# A nanobody against Vps28, one mutant at a time

In one helix of the target sat a glycine, an unusual residue there because its flexibility tends to destabilize helices. Having no side chain, it left a low spot in the surface where a partner could approach the backbone. The target was vacuolar protein sorting-associated protein 28 (Vps28) from Saccharomycetaceae, and the binder was a nanobody.

Target sequence: MDEIPLYDRDIGLKERETIETLSEIYSIIITIDQVEKLYIKDVIDNEQEYTQLVNKLLAQYNTLIANNENDPDFRQKFGSSINEFTKKYNVIASTGVIRLEKGIPMTVEHNNNTVGNGTNANSKNVAEATGNFITIMDAIKLNYRTKDQLHPLLAELLLSINRVTPLQRNNTQGDQDTAGSQSGEGNKKKLVEWIVKINKMKIDQELDDKDAKELLFDLDVAYKNFYSLLS

Starting nanobody: QVQLVETGGGLVQPGGSLRLSCTASGFTSRSSVSNWVRQAPGKGLEWLSSISYNSDRILYADSVKGRFTISRDNAKNTLYLQMNSLQPDDTAVYFCAKHVLLPSPRLKTYWGQGTQVTVSS

Modelled complex:
Amino acid sequence: MDEIPLYDRDIGLKERETIETLSEIYSIIITIDQVEKLYIKDVIDNEQEYTQLVNKLLAQYNTLIANNENDPDFRQKFGSSINEFTKKYNVIASTGVIRLEKGIPMTVEHNNNTVGNGTNANSKNVAEATGNFITIMDAIKLNYRTKDQLHPLLAELLLSINRVTPLQRNNTQGDQDTAGSQSGEGNKKKLVEWIVKINKMKIDQELDDKDAKELLFDLDVAYKNFYSLLS
Amino acid sequence: QVQLVETGGGLVQPGGSLRLSCTASGFTSRSSVSNWVRQAPGKGLEWLSSISYNSDRILYADSVKGRFTISRDNAKNTLYLQMNSLQPDDTAVYFCAKHVLLPSPRLKTYWGQGTQVTVSS
Repeated sequence: MDEIPLYDRDIGLKERETIETLSEIYSIIITIDQVEKLYIKDVIDNEQEYTQLVNKLLAQYNTLIANNENDPDFRQKFGSSINEFTKKYNVIASTGVIRLEKGIPMTVEHNNNTVGNGTNANSKNVAEATGNFITIMDAIKLNYRTKDQLHPLLAELLLSINRVTPLQRNNTQGDQDTAGSQSGEGNKKKLVEWIVKINKMKIDQELDDKDAKELLFDLDVAYKNFYSLLS
Repeated sequence: QVQLVETGGGLVQPGGSLRLSCTASGFTSRSSVSNWVRQAPGKGLEWLSSISYNSDRILYADSVKGRFTISRDNAKNTLYLQMNSLQPDDTAVYFCAKHVLLPSPRLKTYWGQGTQVTVSS
């Protein structure tokens, strides 16, 4: 019933070692979380430096796990997954946990295209496409009217929209156009038509006021359709 | 050179309010769109709101509409987010982002360093 520790001093040392290992794991989680945030914010803008740093941290983490995974006391305190550990100890490091779960740097993951994961990557693409829509509409209001001004902006807009949904959904819901609703593909088609029209302009030609207002209207409609897909 | 700095984060009780600021420096005077974006624990980046340079186009995500108000003061190069009726799931790092049109012309996004908002009792 009652246990009297025969190896009290050894049990105490072992428990301290486990706690120190958990503390090192906690430090790695927080560090990876910060490195990810700095890379997302372009504070760390050297892709190679980011990749090397994250690989080093992942290796350190994996070493700690491997050295301790057969220890019953560690397994009890760490839990069965990094998600269980962070929940158990109230660790707020969602970006870092995602990186540890994937086990490879963001730069390597991007090149592999392995799984439609990318809540962070897609969310950054959403923010960029949203800003591009609004910035281009504002530029047209500020009299950006020439081919050299508009074509590169509209081309970049199209690319940014495509990055948000690179695999178009093949569903039949919401694709009715007869009820006065427009699908997102229809409005992307109008954007392509404008790019083609503007590409055919002469270098010194400008959109007139009528065409500029029509472009603004079509962009506004396309933006609203894009925005509805975010909710 | 170009810098965005968020301030105003902190700890607040549920139902409380905070006002975030994002001060820009090193930008030339150009038409630009400003955004607030957040990253909550266990989630990716979530766009919250956008405001055009003249404040004539303002957009909100459904998750914050009616509770958050974006505004800007162009004379101070400062973007604001007034957050009311805060709930624990509003806990996140909040970033400002600025989309600028560069002279040649091309689009570029600048991001701030983020400010932590924690909503807990």

All structures were computed, and the effect of each substitution was inferred from the predicted interface rather than measured. Residues are numbered sequentially along each chain, without an antibody numbering scheme.

The glycine was target G131. At the start, nanobody V33 and H99, from the binding loops CDR1 and CDR3, lay against it, while CDR2 reached target I134, M137, D220 and Y223. Every substitution was made in the nanobody, and each mutant was compared with the baseline, meaning the best design up to that point.

## 1. S to H at position 50 and D to Y at position 56

The call on this pair of CDR2 substitutions was worse predicted binding. S50 had only grazed target T130, and D56 had only grazed target K141. The mutant could not be placed reliably, so its contacts were unknown. Both new side chains were larger, and one removed a negative charge near a lysine, but neither could be blamed alone. The starting design remained the baseline.

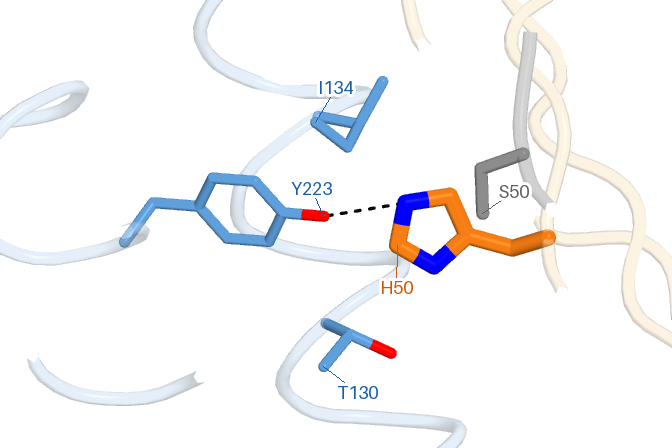
S to H at position 50 beside target T130, I134 and Y223, with the old side chain in gray, the new one in orange and target residues in blue. In every panel, a dashed line is a polar contact in that particular model; the text goes by what most predictions agree on, which may be fewer bonds.

## 2. R to G at position 57

This CDR2 substitution was flagged for a possible loss of predicted affinity. R57 had rested against target I134 and M137 and formed a salt bridge with D220, despite the like charge of nearby K141. No dependable pose emerged for the mutant. Glycine offered neither packing surface nor charge, so the arginine's contacts had probably outweighed any repulsion. R57 was retained.

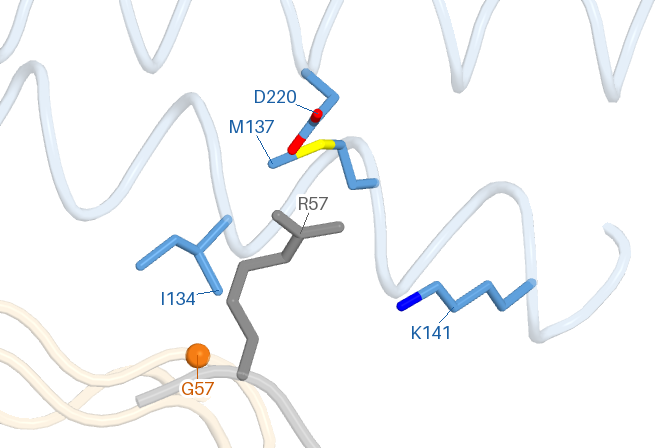
R to G at position 57, with target I134, M137, K141 and D220.

## 3. S to I at position 50 and L to Q at position 107

The predicted effect of these substitutions on binding was unfavorable, and both were dropped. Whereas S50 had scarcely met the target, L107 in CDR3 had nestled among target N132, T135, I136, L153 and E156. A polar amide plausibly suited the hydrophobic I136 and L153 poorly. However, the mutant's pose was uncertain, and added bulk at position 50 could also have contributed.

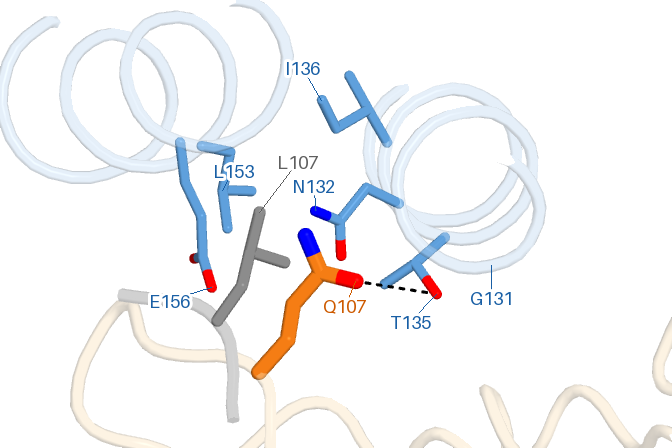
L to Q at position 107, with target G131, N132, T135, I136, L153 and E156.

## 4. H to Y at position 99 and R to L at position 106

This double CDR3 mutant was predicted to bind more weakly than the baseline, which stayed in place. H99 had hydrogen-bonded to the backbone of target A127 and touched E128 and G131, while R106 had merely brushed target L153. Tyrosine may have been too large so close to the helix, but without a trustworthy pose or a separate test of position 106, the cause stayed open.

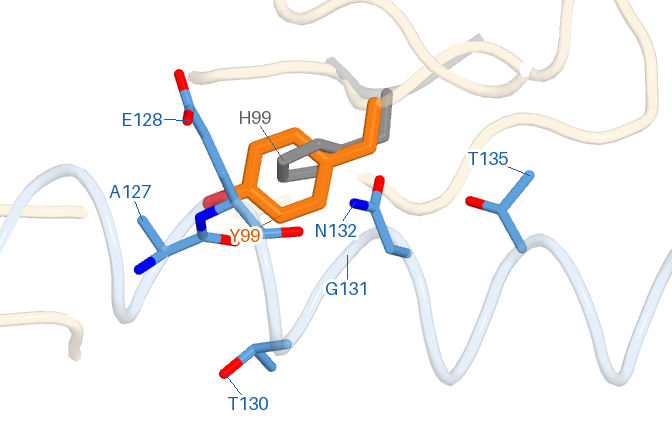
H to Y at position 99, laid onto the earlier design's pose, near target A127, E128 and G131.

## 5. L to V at position 59 and L to N at position 107

For these two substitutions, the computed call was worse. L59 in CDR2 had leaned on target Y223, and L107 had covered the patch around target I136 and L153. Valine shortened the first side chain and asparagine made the second polar, so either might have weakened hydrophobic packing. The mutant's placement was too uncertain to check this, and both leucines stayed.

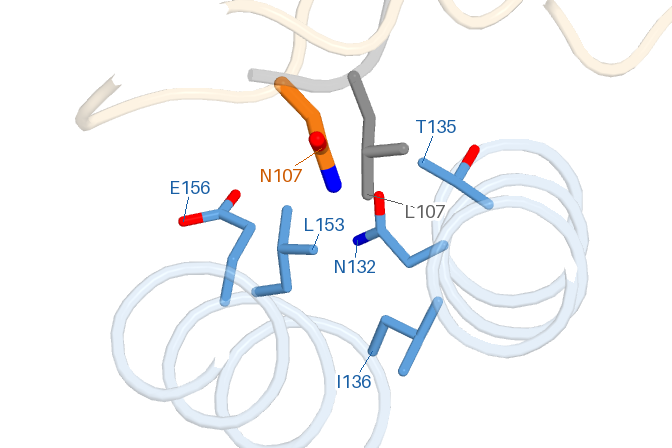
L to N at position 107, with target N132, T135, I136, L153 and E156.

## 6. S to Y at position 31 and P to G at position 105

The prediction flagged this pair as a possible affinity loss. S31 in CDR1 had made only glancing contact with target D138 and L142, while P105 in CDR3 had sat against target Q149 and L153. No reliable arrangement was found for the mutant. Trading rigid proline for glycine may have loosened the loop, or tyrosine may have crowded its neighbors. Neither substitution was kept.

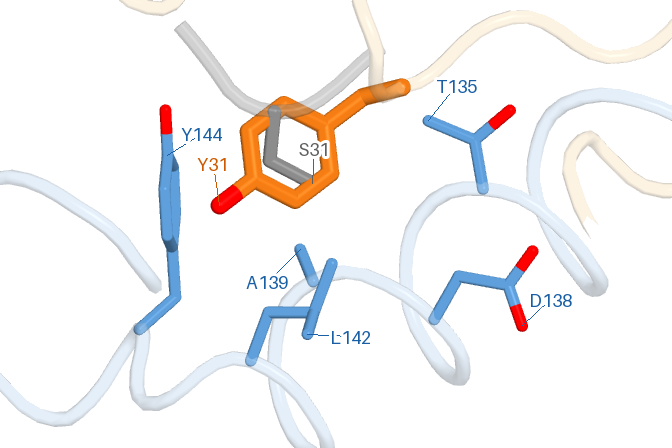
S to Y at position 31, with target T135, D138, A139, L142 and Y144.

## 7. V to T at position 33 and L to I at position 107

Together, these substitutions had a favorable effect on predicted binding. V33 had contacted target G131 and I134; T33 kept the I134 contact and added a hydrogen bond to target T135. Threonine has nearly the shape of valine, with a hydroxyl replacing one methyl group, so it could gain a polar partner without needing more room.

I107 retained the leucine's contacts with target N132, T135, I136 and L153, losing only E156. The new hydrogen bond was an attractive explanation for the gain, but the substitutions were never separated. Both entered the baseline.

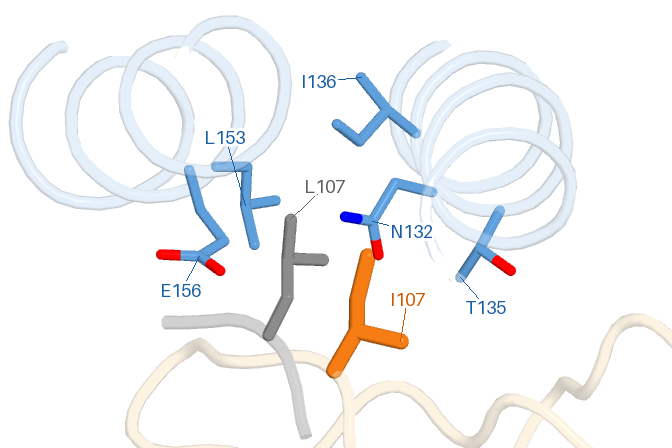
L to I at position 107, with target N132, T135, I136, L153 and E156.

## 8. H to Y at position 99

Carrying this substitution alone, the mutant was a weaker predicted binder than the new baseline. There, H99 had contacted only target G131. Y99 touched both G131 and E128 and hydrogen-bonded to the backbone of A127, so lost contacts could not explain the result. The larger ring may have been awkward to accommodate, and the extra contacts were no guarantee of a better fit. The tyrosine was discarded.

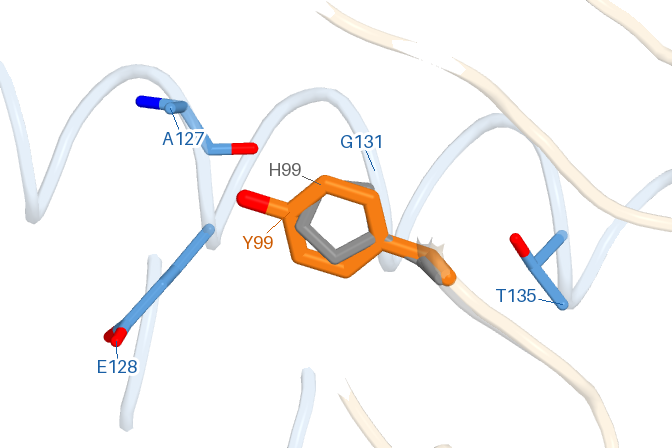
H to Y at position 99, with the old binder laid onto the new pose, beside target A127, E128, G131 and T135.

## 9. T to Y at position 33 and H to M at position 99

Here the call on predicted binding was far worse. T33 had touched target I134 and hydrogen-bonded to T135, and H99 had lain over target G131. The mutant had no credible pose. A large ring and a long side chain, both facing the same helix, may have prevented a close approach, although their shares of the loss were unknown. The baseline was unchanged.

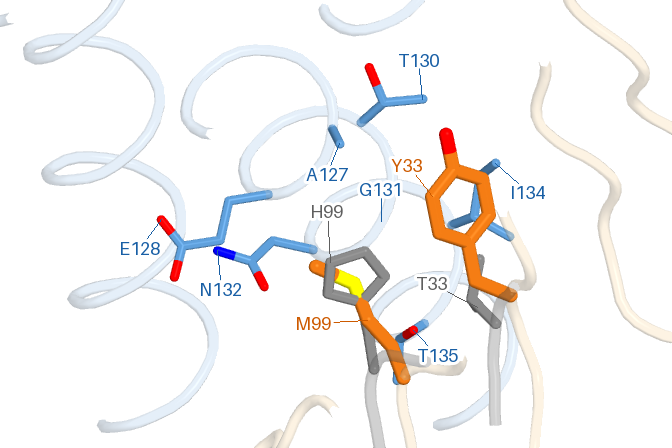
T to Y at position 33 and H to M at position 99, with target residues including G131, I134 and T135.

## 10. L to Y at position 59

This substitution was flagged as possibly making no difference to predicted affinity. L59 had touched only target Y223, whereas Y59 also reached I134 and Y227. This partly aromatic patch appeared to have room for a ring, yet the wider contact brought no evident benefit, for reasons the structure did not reveal. Leucine stayed in the baseline.

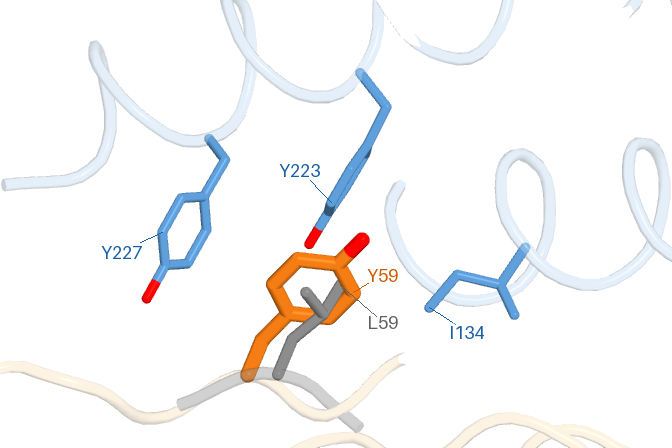
L to Y at position 59, with target I134, Y223 and Y227.

## 11. S to Q at position 31 and L to M at position 101

The modelled effect of this pair on binding was neutral. Q31 settled against target L142, which serine had only skimmed. In CDR3, M101 kept the leucine's contacts with target Y144 and L153 but lost A139. A small gain and a small loss may have cancelled, or neither may have mattered. The pair was not carried forward.

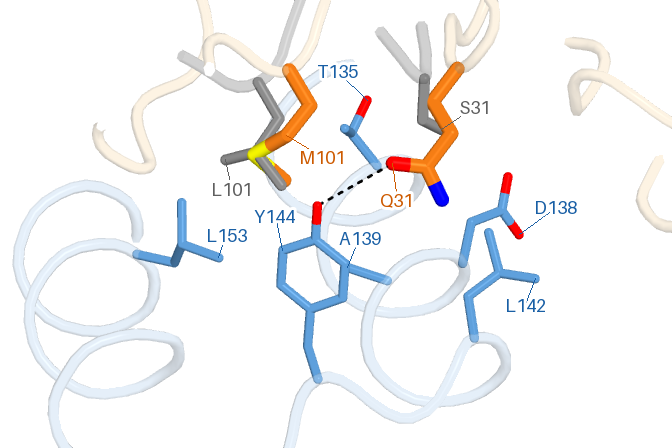
L to M at position 101 and S to Q at position 31, with target residues including A139, L142, Y144 and L153.

## 12. S to L at position 50

The leucine mutant was expected to bind more weakly than the baseline. S50 had lain at the edge of contact with target T130 and I134, and L50 pressed against both. The space may have been too tight for it. Histidine and isoleucine here had also appeared in lower-ranked mutants, consistent with a preference for a small residue, though only leucine was tested alone. Serine was kept.

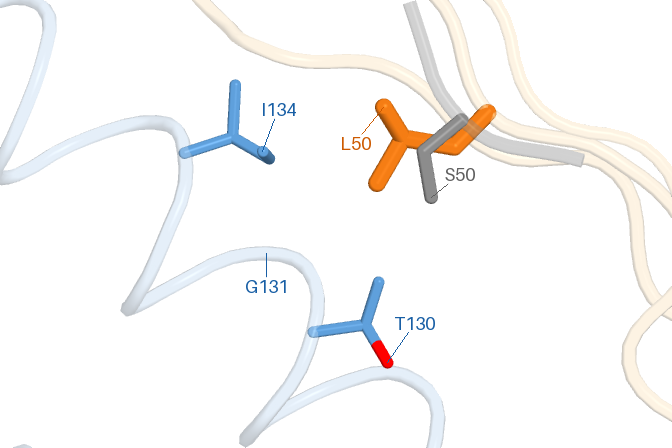
S to L at position 50, with target T130, G131 and I134.

## 13. H to N at position 99

The call on this substitution was better predicted binding. N99 lay against target G131 just as histidine had, and the gains appeared elsewhere: nanobody F95 met target I40, nanobody P105 met target P152, and nanobody T109 met target E128.

The smaller side chain may have let the surrounding surfaces settle together over the glycine. That reading also fitted the poorer results for mutants carrying tyrosine or methionine here. N99 joined the baseline.

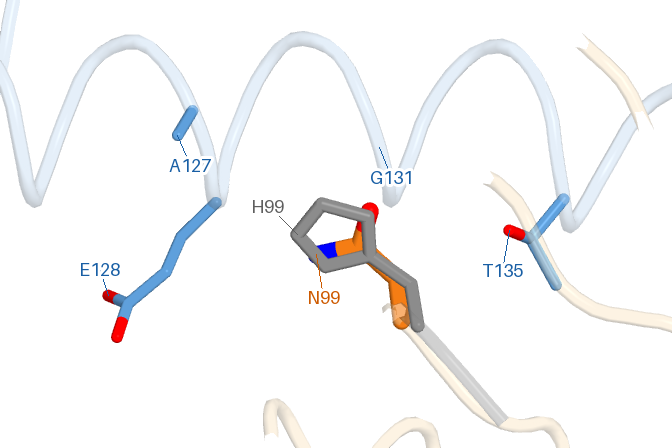
H to N at position 99, with target A127, E128, G131 and T135.

## 14. P to K at position 105

This CDR3 substitution drew a flag for a large loss of predicted affinity. P105 had fitted against target Q149, P152 and L153, but K105 kept only Q149. Proline's compact nonpolar ring probably both matched this patch and held the loop in shape. Neither lysine nor the glycine in mutant 6 could readily have done those jobs. Proline was retained.

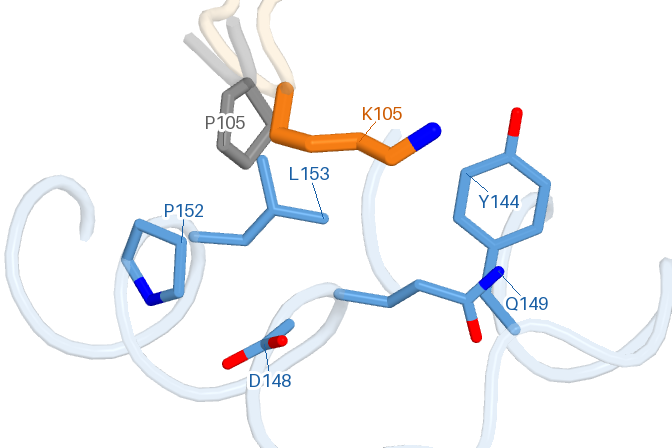
P to K at position 105, with target Y144, D148, Q149, P152 and L153.

## 15. T to D at position 33

The computed effect of this CDR1 substitution was strongly unfavorable for binding. D33 still touched target I134 and hydrogen-bonded to T135, but lost the contact with G131 that threonine made in this baseline. The pose also shifted, separating nanobody F95, T109 and W111 from target I40, E128 and K124, respectively.

A carboxylate is costly to take out of water, and placing one beside hydrophobic I134 may have unsettled the interface. Keeping the hydrogen bond was not enough, and T33 stayed.

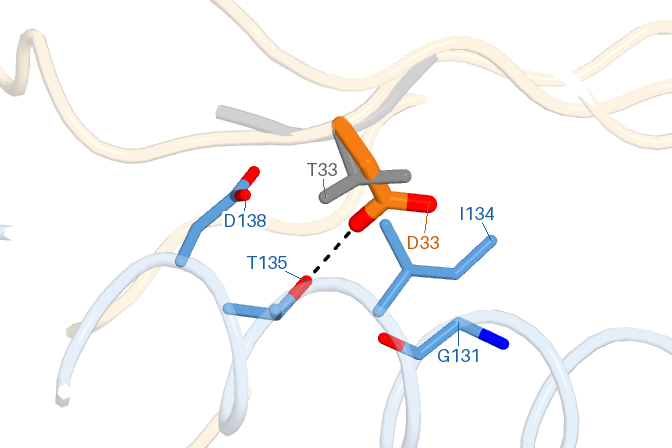
T to D at position 33, with the old binder laid onto the new pose, beside target G131, I134, T135 and D138.

## 16. S to I at position 31

This mutant was a stronger predicted binder than the baseline. S31 had made only marginal contact with target T135, D138 and L142, whereas I31 packed against A139 and L142. Elsewhere, nanobody Y53 gained a backbone hydrogen bond to target D138, and nanobody F95 lost its contact with target I40.

A branched hydrocarbon plausibly suited the small hydrophobic patch better than serine did. Polar glutamine and bulky tyrosine had brought no gain here, although each came with a second substitution. I31 was carried forward.

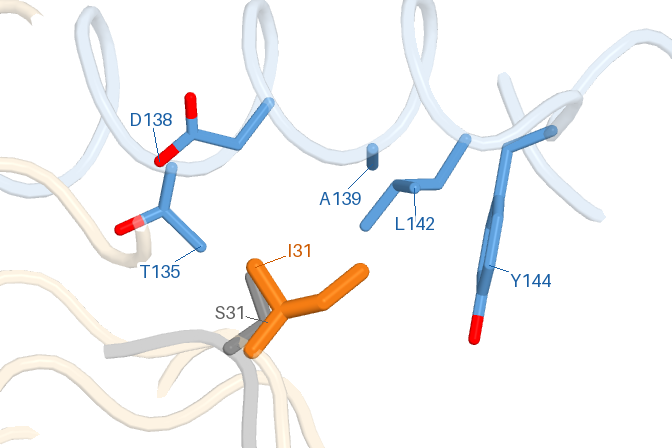
S to I at position 31, with target T135, D138, A139, L142 and Y144.

## The resulting design

Mutant 16 was the best of the series and ranked far above the start, with moderate confidence in its predicted interface. It combined S to I at position 31, V to T at position 33, H to N at position 99 and L to I at position 107.

Final nanobody: QVQLVETGGGLVQPGGSLRLSCTASGFTSRISTSNWVRQAPGKGLEWLSSISYNSDRILYADSVKGRFTISRDNAKNTLYLQMNSLQPDDTAVYFCAKNVLLPSPRIKTYWGQGTQVTVSS

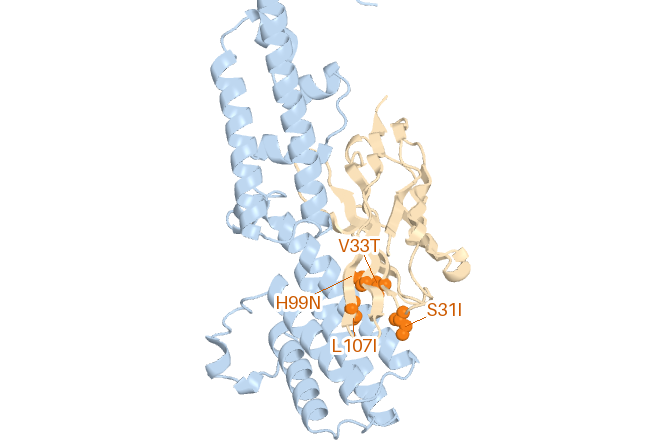
The whole final complex, with the target in pale blue, the binder in pale orange and side chains that differ from the start as orange spheres.

## What this target wanted from a binder

The predictions favored compact, uncharged polar residues over target G131: threonine at nanobody position 33, hydrogen-bonded to target T135, and asparagine at position 99. Around this center they favored nonpolar side chains. Nanobody I31 covered target A139 and L142, P105 met target P152 and L153, and I107 met target I136 and L153. Leucine served at positions 59 and 101, where mutants carrying tyrosine and methionine, respectively, ranked about the same.

They also favored keeping nanobody R57, with its packing and its salt bridge to target D220. In the final model, nanobody D56 paired with target K141, and framework residues L45, W47, Y60 and W111 broadened the interface, though none of these was tested alone.

The choices to avoid, by these predictions, were bulk at positions 50 and 99, a negative charge at 33, glycine at 57 and lysine in place of proline at 105. Polar amides at 107 and a large ring at 33 were also suspect, but only on the evidence of double mutants. Overall, the predictions favored side chains whose size and polarity matched their patch of the target over those that simply touched more of it.